A binder for this site on the transcription elongation factor from a Candidatus Bathyarchaeota archaeon faces a mixed chemical problem. Oily leucines and aromatic rings lie close to charged side chains and exposed backbone. Covering the oily groups releases water favorably, but burying a polar group is costly unless it finds a new partner.

Target sequence: MKRKDAKAKPKTKAKRHGVKFCPRCGSTNVFWASGLPQLWSVWECRDCGYRGPLILEDGKLAAKLREEYLKRIARKR

Starting nanobody sequence: QLQLVESGGGLVQAGGSMRLSCAASRNINYLIMGWHRQAPGKQRELVAKIFLDYPDYADSVKGRFTISRDNTKNTVYLQMNSLKVEDTAVYYCAAFDIDDNEFYWGQGTQVTVSS

Predicted starting complex, target first:
């Protein structure tokens, strides 16, 4: 659907499709787990084990959240 | 442990407005906060959720309900406008801790919309 359209009509690059980020650790290694509506959780992260109802599409926010995650895990040591 | 306390429910006429509040026992900055509702004989359904300042809504309430938060008060709000009889339900505050994969629920508050 995206960015290979006509030229000079930069309707295009408002957002990248398909790039999703874990809200816990900022990783892109995430997938839709599906099938558990009673649990509210539908996304999983293969890197940190997050399983929850939300995924991010904003890479700047994800990078900020990754910084906060690293602070939290350093503190828990 | 996380405790959630709802307030603000009651009786309201159709077309009216009502605001629900949910106070959390700790900082809500890394919680996914939300509201679910359950009408008699129906399954509990998600109404709205918010993480940081990014809300998301069920289709049935878009444009009528607004979820917001005040992080300094550890409180989440649901502003309900243009209420309909079918909005009648018990409304539950819910939180999901992204670090622990844990859900927490309030006791619920009744909202009754009369015609």
């Amino acid at each position: 659907m995206k960015r290979k359209d006509a030229k000079a009509k930069p309707k295009t690059k408002a957002k990248r499709h398909g790039v999703k980020f874990c809200p816990r650790c900022g990783s892109t290694n995430v997938f839709w787990a599906s099938g558990l509506p009673q649990l509210w959780s539908v996304w999983e992260c293969r890197d940190c084990g997050y399983r929850g109802p939300l995924i991010l599409e904003d890479g700047k926010l994800a990078a900020k959240l990754r910084e906060e995650y690293l602070k939290r895990i350093a503190r828990k040591r | 442990q996380l405790q959630l306390v709802e307030s603000g429910g009651g009786l309201v006429q159709a077309g009216g407005s009502m605001r629900l509040s949910c106070a959390a026992s700790r900082n809500i900055n890394y919680l996914i906060m939300g509201w679910h509702r359950q009408a008699p004989g129906k399954q509990r359904e998600l109404v709205a959720k918010i993480f940081l300042d990014y809300p998301d809504y069920a289709d049935s309430v878009k444009g009528r309900f607004t979820i917001s938060r005040d992080n300094t008060k550890n409180t989440v709000y649901l502003q309900m406008n243009s209420l309909k009889v079918e909005d009648t339900a018990v409304y539950y505050c819910a939180a999901f801790d992204i670090d622990d994969n844990e859900f927490y629920w309030g006791q619920g508050t009744q909202v009754t919309v009369s015609s």

Residues are numbered sequentially along each chain, without an antibody numbering scheme. Every structure and every verdict on binding here comes from computation, and none from measurement.

In the starting model, the binder's I32 (CDR1), F51 and Y54 (both CDR2) cover a hydrophobic patch that includes target P53, L54, L61 and L65. In CDR3, F96 and N101 lie along the target strand from G49 to G52, while I98, D99 and F103 reach target R24, R72 and W40, respectively. Each design is made from the current lead, the best so far, and compared with it.

## Design 1: I32W/I98V

When introduced into the starting binder, I32W/I98V is predicted to impair binding severely. Binder I32 normally rests on target P53 and L54, and binder I98 on target R24 and Y50. The variant cannot be placed reliably, so its contacts are unknown. Tryptophan may crowd the first site, or valine may underfill the second. Neither is kept.

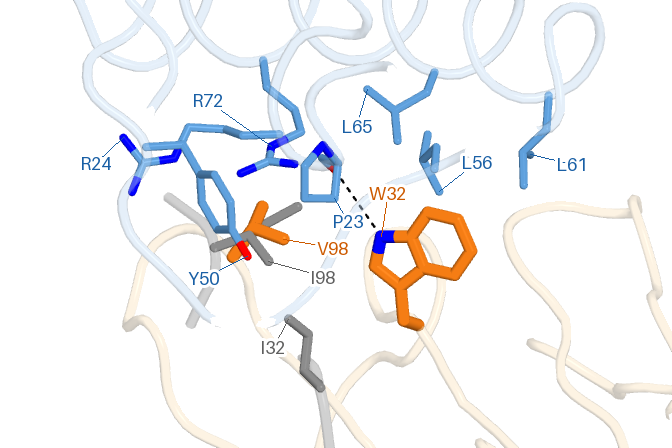
I98V and I32W are shown with old side chains in gray, new ones in orange, and target residues including R24, Y50 and L65 in blue. Dashes in these pictures mark polar contacts in a single prediction; the discussion ignores those that don't recur across predictions.

## Design 2: L52K/F103L

Once L52K/F103L is made, the binder is expected to grip the target more tightly. In CDR2, L52 only grazes target L61 and L65, whereas lysine forms a salt bridge with E68 on the target helix. In CDR3, the smaller L103 retains target W40 but lets go of L39. Binder Y30 also gains hydrogen bonds to target E68 and R72. The new polar contacts plausibly help, although the replacements cannot be judged separately. This design becomes the current lead.

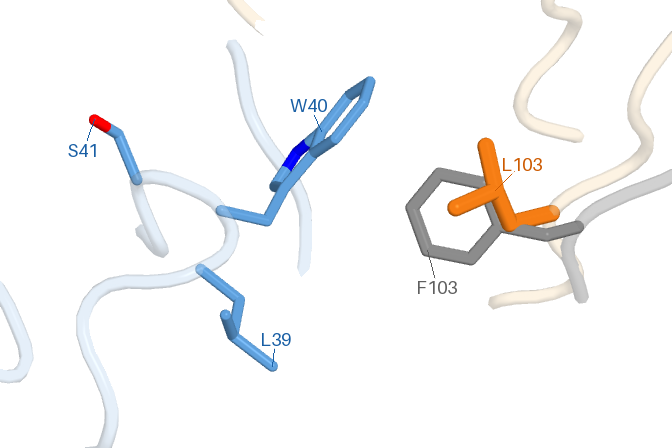
F103L is shown beside target L39, W40 and S41.

## Design 3: D100Y

No effect on affinity is expected from D100Y. This CDR3 aspartate merely brushes target R24, and tyrosine makes similarly faint contact with target R24 and K76. The position seems too peripheral for trading a charge for a ring to matter. The current lead keeps D100.

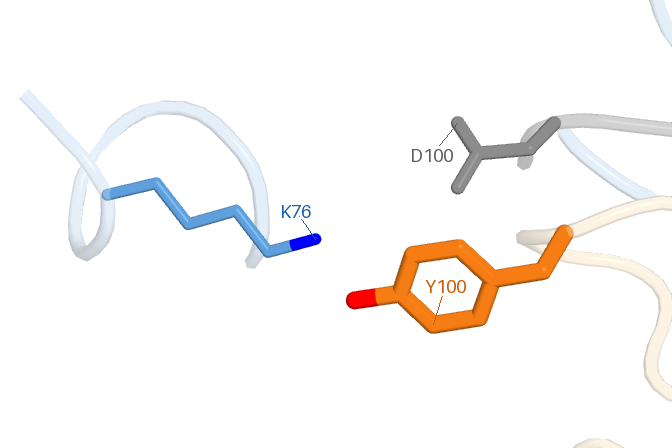
D100Y is shown with target K76.

## Design 4: N101Q

N101Q leaves the nanobody a much weaker binder in the prediction. Binder N101 hydrogen-bonds to target R24 and to the backbone of target G49 and R51. Glutamine keeps those backbone bonds but loses the one to R24. The backbone bonds from binder I98 and D99 to that arginine also disappear, although D99 gains a salt bridge to it. One extra methylene apparently upsets a closely spaced network, and N101 stays.

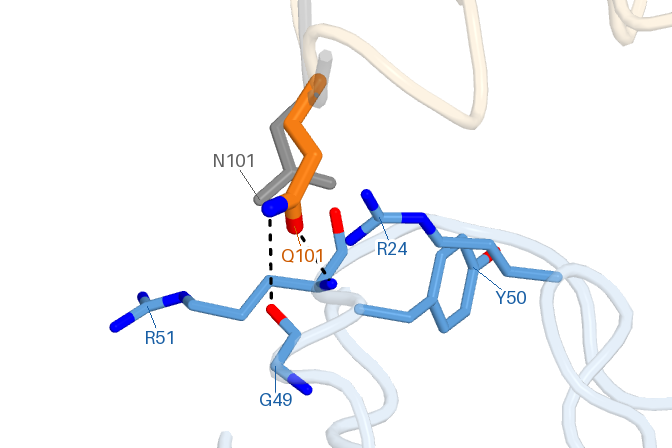
N101Q is shown with target R24, G49, Y50 and R51.

## Design 5: F51M/N101M

Where F51M/N101M is made, computed affinity falls steeply. In the current lead, F51 sits against target L54 and L65, while N101 bonds to the target strand. No dependable model of the new complex emerges. Methionine offers neither a flat ring nor a hydrogen-bonding amide, so either replacement could be responsible, and both are dropped.

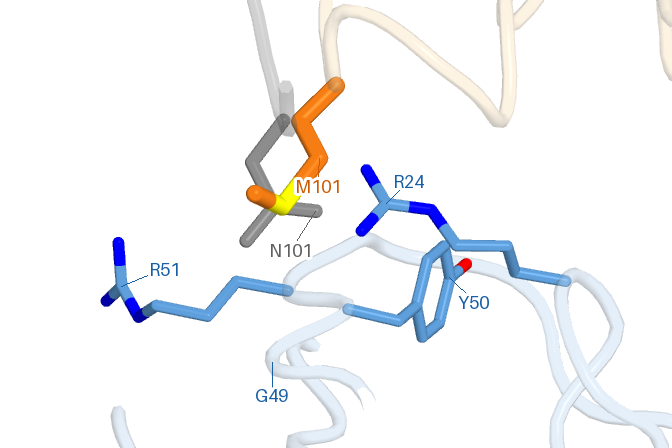
N101M is shown among target R24, G49, Y50 and R51.

## Design 6: K52E/F96Y

If the binder undergoes K52E/F96Y, its complex is predicted to form less readily. Reversing the charge at binder position 52 removes the salt bridge to target E68, and the glutamate settles against target L61. Binder Y96 gains a hydrogen bond to the backbone of target R51 but gives up phenylalanine's contact with target Y50. Either loss could outweigh the new bond and some added packing elsewhere. The current lead is unchanged.

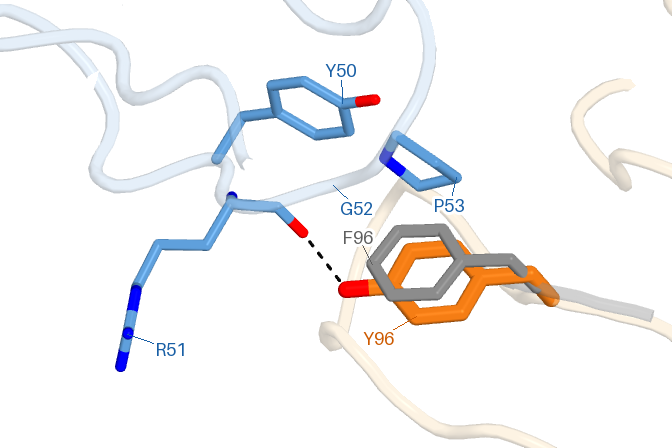
F96Y is shown against target Y50, R51, G52 and P53.

## Design 7: I98Y/D100Y

Introducing I98Y/D100Y greatly impairs modelled binding, and the pair is discarded. Binder I98 ordinarily nestles against target R24 and Y50, with a backbone hydrogen bond to R24. The variant has no trustworthy placement. Because D100Y alone is tolerated in this same lead, suspicion falls on I98Y, whose ring may not fit the space that isoleucine occupies.

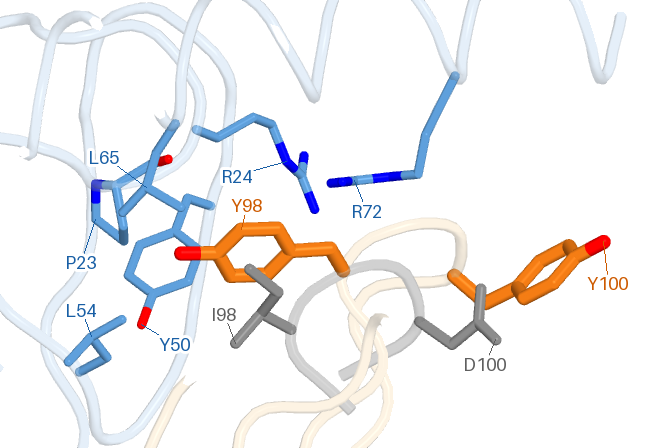
I98Y and D100Y are shown with target residues including P23, R24, Y50 and R72.

## Design 8: F51W

With F51W, the binder is expected to hold the target far more loosely than the current lead does. Tryptophan keeps phenylalanine's contacts with target L54 and L65 and adds L56 and L61. However, binder K52 loses its salt bridge to target E68, binder Y30 its bond to target R72, and binder F96 its contact with target Y50. The larger ring probably nudges its neighbors out of place, so more local packing can make a poorer interface. F51 is retained.

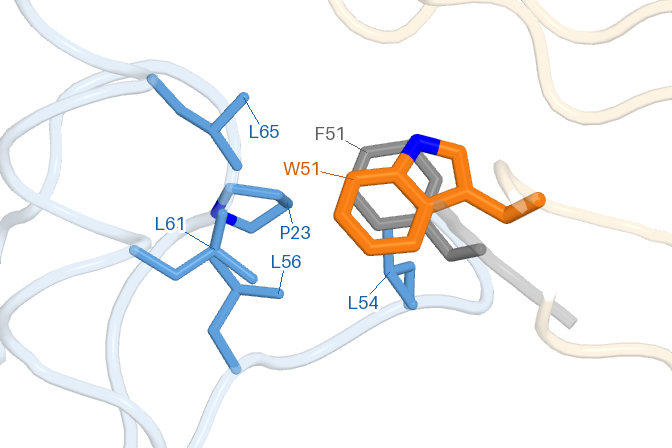
F51W is shown among target P23, L54, L56, L61 and L65.

## Design 9: N101D

The predicted effect of N101D on affinity is strongly detrimental. Aspartate forms a salt bridge with target R24 but loses asparagine's bonds to the backbone of target G49 and R51, along with its packing on the strand. Although similar in size, a carboxylate cannot donate hydrogen bonds as an amide does, which likely explains why matching the arginine's charge is not enough. N101 stays.

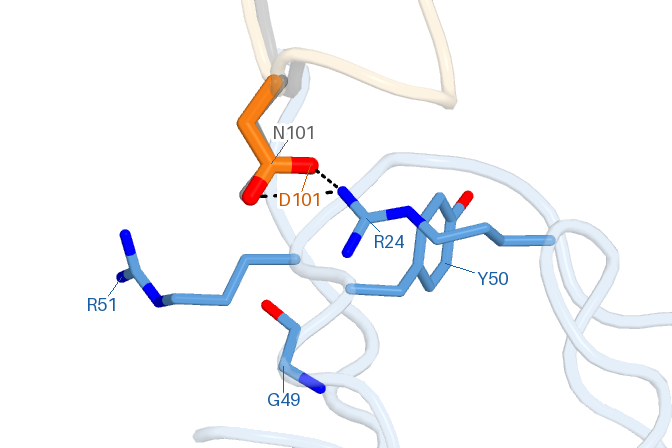
N101D is shown beside target R24, G49, Y50 and R51.

## Design 10: Y30F/F51V

Y30F/F51V yields what is computed to be a far weaker binder. In CDR1, Y30 loses the hydroxyl available for hydrogen bonds to target E68 and R72, while valine at binder position 51 has less reach toward target L54 and L65. Both are plausible costs, but the complex is too uncertain to reveal new contacts. Neither replacement is carried forward.

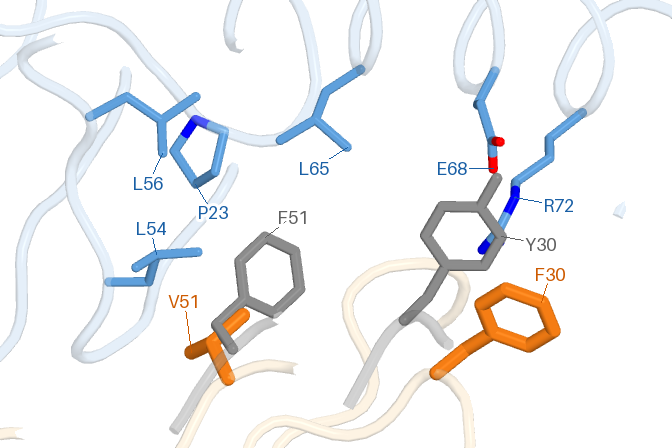
F51V and Y30F are shown with target residues including L54, L65, E68 and R72.

## Design 11: D99P

With D99P in CDR3, predicted affinity drops sharply. Proline preserves the backbone hydrogen bond to target R24 but removes the salt bridge to target R72. Binder Y30 also parts from R72, and binder K52 loses its bridge to target E68. The short, rigid residue may leave the helix poorly engaged despite some new packing elsewhere. The current lead stands.

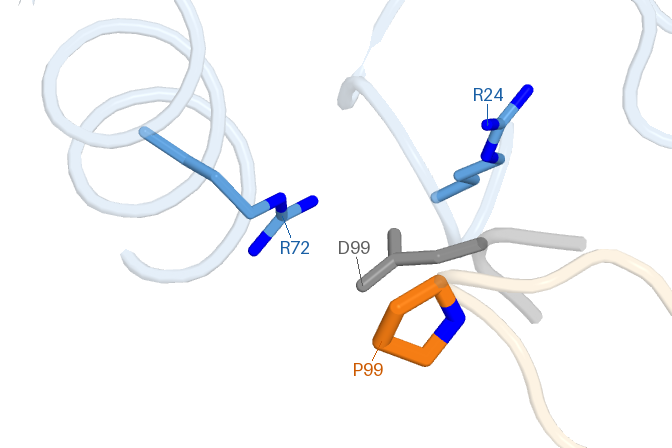
D99P is shown with target R24 and R72.

## Design 12: D56S/D99Y

After D56S/D99Y, the complex is expected to form more readily. Binder position 56, in CDR2, makes no lasting target contact before or after. At binder position 99, tyrosine exchanges aspartate's polar bonds for packing against target R24 and R72, whose flat guanidinium groups are natural partners for a ring.

Elsewhere, binder Y30 and K52 lose their polar bonds to the helix. Meanwhile Y30 gains contact with target L65, binder F51 reaches target L56, and binder K49 bonds to the backbone of target P53. Broader packing seems to outweigh the lost bonds, though neither replacement is tested alone. Both enter the current lead.

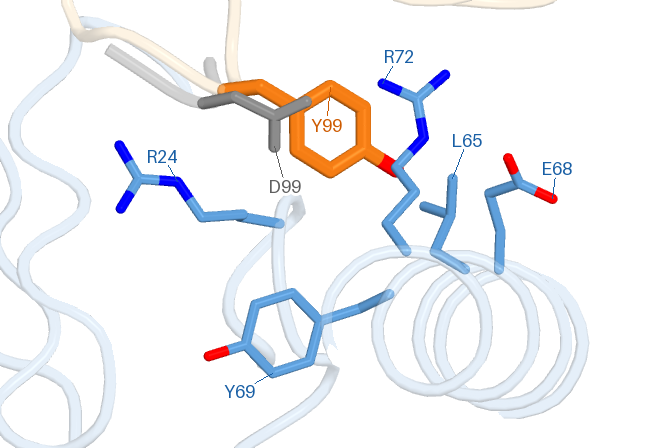
D99Y is shown with target R24, L65, E68, Y69 and R72.

## Design 13: A94Y

When introduced into this binder, A94Y has no appreciable effect on predicted binding. Alanine at the base of CDR3 already touches target W40, and tyrosine touches the same residue without finding another partner. There appears to be room for a ring but little reward for it, so A94 remains.

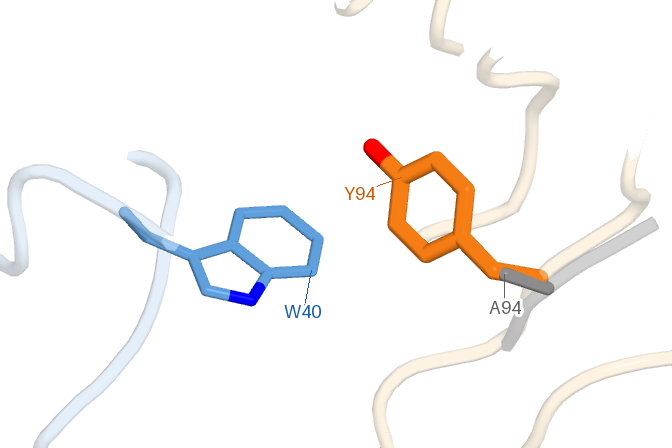
A94Y is shown next to target W40.

## Design 14: F96W

Once F96W is made, the modelled grip is looser than the current lead's. Tryptophan reaches target W40 and bonds to the backbone of target R51, but loses target Y50. Binder Y54 also stops packing against target D58. Tyrosine at position 96 makes the same trade of Y50 for a backbone bond in design 6, suggesting that phenylalanine's fit matters more than an added bond. F96 is kept.

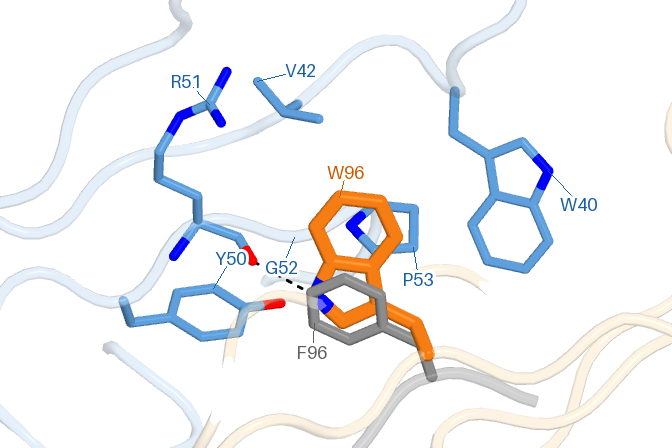
F96W is shown with target W40, V42 and Y50 through P53.

## Design 15: L103W

The computed effect of L103W on affinity is beneficial. Leucine lies against target W40, whereas tryptophan lies against target P53. Binder F96 gains contact with target R51, and binder H36 loses contact with target W40. A broad aromatic face pairs well with a proline ring, which may more than repay the contacts surrendered at W40. L103W joins the current lead.

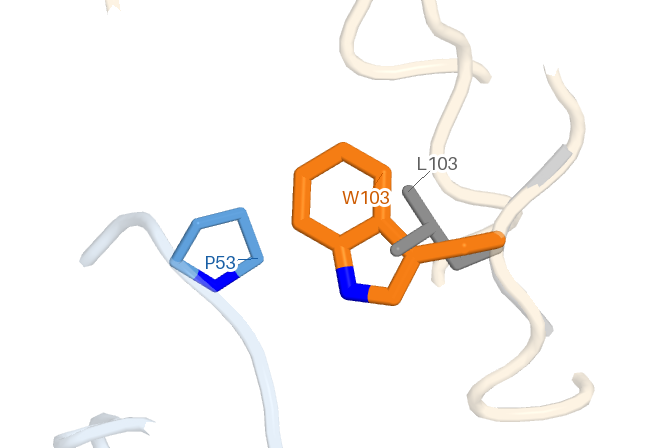
L103W is shown beside target P53, with the old binder laid onto the new pose.

## Design 16: Y30N/Y99D

Y30N/Y99D is predicted to leave the nanobody a much weaker binder. Binder Y30 covers target L65, E68 and R72, but asparagine scarcely reaches R72. Binder D99 recovers its backbone bond to target R24 and its salt bridge to R72 in place of the ring's packing. Binder K52 also loses target L61, and binder Y54 its bond to target D58. The restored polar bonds apparently cannot make up for removing both rings, and the tyrosines stay.

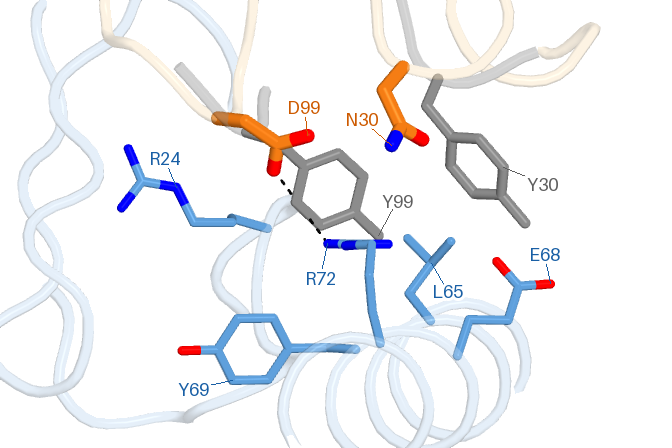
Y99D and Y30N are shown with target R24, L65, E68, Y69 and R72.

## Design 17: K52L/N101F

Where K52L/N101F is made, expected affinity plunges. Binder position 52 touches target L61 as either lysine or leucine. Binder F101 rests on target R24, G49 and Y50 but makes none of asparagine's hydrogen bonds, and binder F96 loses target Y50 and R51. Given the single replacements at position 101, the missing bonds are the likelier cause, though K52L may contribute. The pair is set aside.

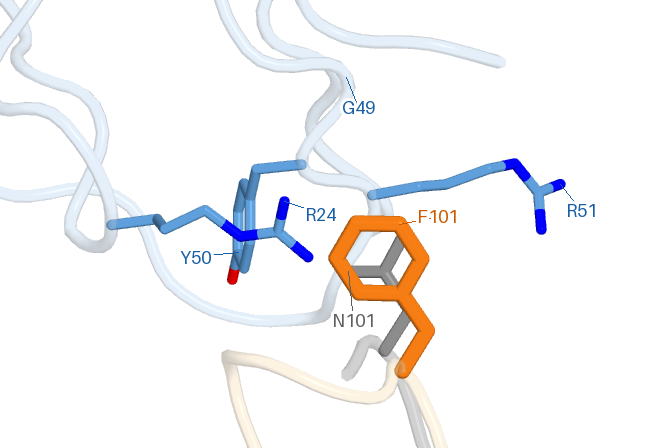
N101F is shown against target R24, G49, Y50 and R51.

## Design 18: P55E

If the binder undergoes P55E, its complex is predicted to form about as readily as before. This CDR2 proline has no persistent target contact, and glutamate only skims target K9. The binder shifts on the target, but the glancing approach of opposite charges seems to add little. The current lead keeps P55.

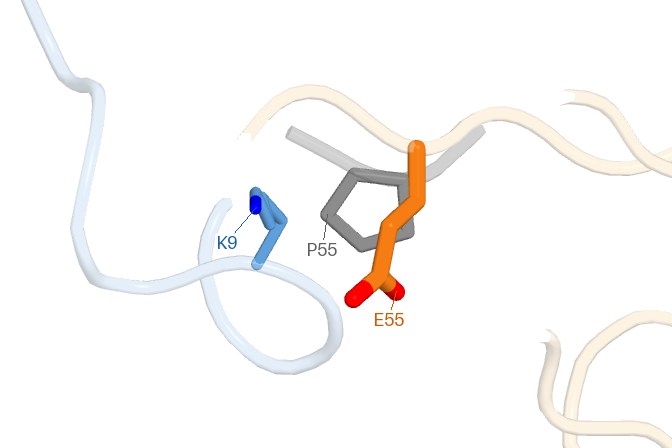
P55E is shown with target K9.

## Design 19: F51R/F96Y

Introducing F51R/F96Y severely impairs predicted binding. Binder F51 normally sits among target P23, L54, L56 and L65, and binder F96 spans target Y50 through P53. The variant gives no reliable arrangement to inspect. Burying arginine's charge among leucines is probably costly, but a contribution from F96Y cannot be excluded. Neither is adopted.

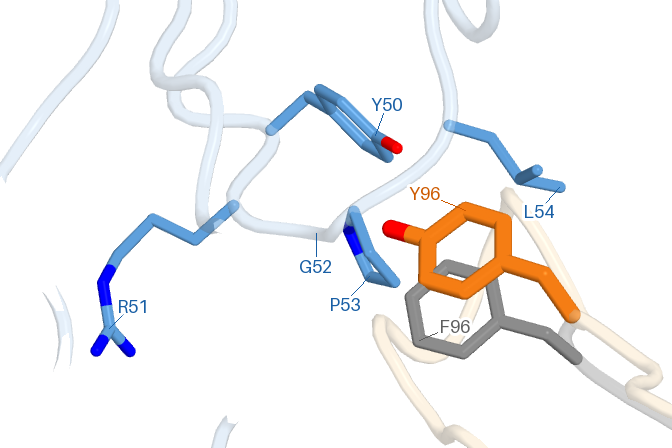
F96Y is shown with target Y50 through L54.

## What the predictions favor

The best design overall is design 15, which carries L52K/D56S/D99Y/F103W relative to the start and is predicted to bind far better than the starting nanobody.

Final sequence: QLQLVESGGGLVQAGGSMRLSCAASRNINYLIMGWHRQAPGKQRELVAKIFKDYPSYADSVKGRFTISRDNTKNTVYLQMNSLKVEDTAVYYCAAFDIYDNEWYWGQGTQVTVSS

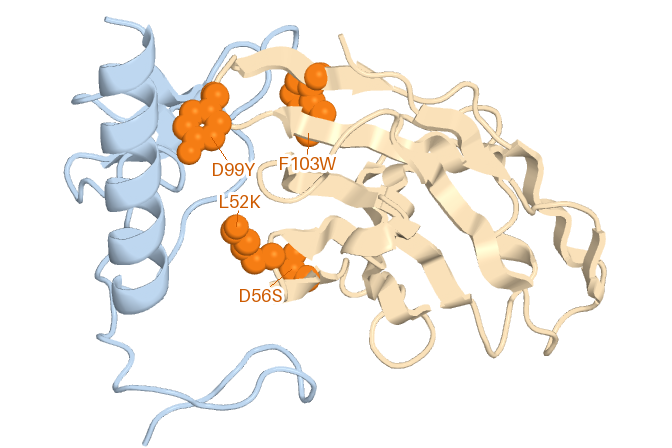
The whole final complex is shown with the target in pale blue, the binder in pale orange, and side chains that differ from the start as orange spheres.

Along the target strand, the predictions favor exact fit. Binder position 101 calls for asparagine, whose short amide bonds to both the strand backbone and target R24. Beside it, phenylalanine at binder position 96 and isoleucine at 98 maintain packing against target Y50.

Over the hydrophobic patch, the favored binder has phenylalanine at position 51, supported by I32, K52 and Y54, with K49 bonding to the backbone of target P53. Aromatic faces suit the surrounding surfaces: binder W103 on target P53, binder Y30 along the helix, and binder Y99 against target R24 and R72. The evidence for the two tyrosines comes only from paired replacements. Binder positions 55, 94 and 100 each tolerate the replacement tried, without predicted gain.

The predictions argue against lengthening or charging the amide at binder position 101, enlarging the rings at 51 and 96, and placing proline at 99. They favor keeping the strand's hydrogen bonds and the neighboring packing intact over gaining a salt bridge or hydrogen bond at their expense.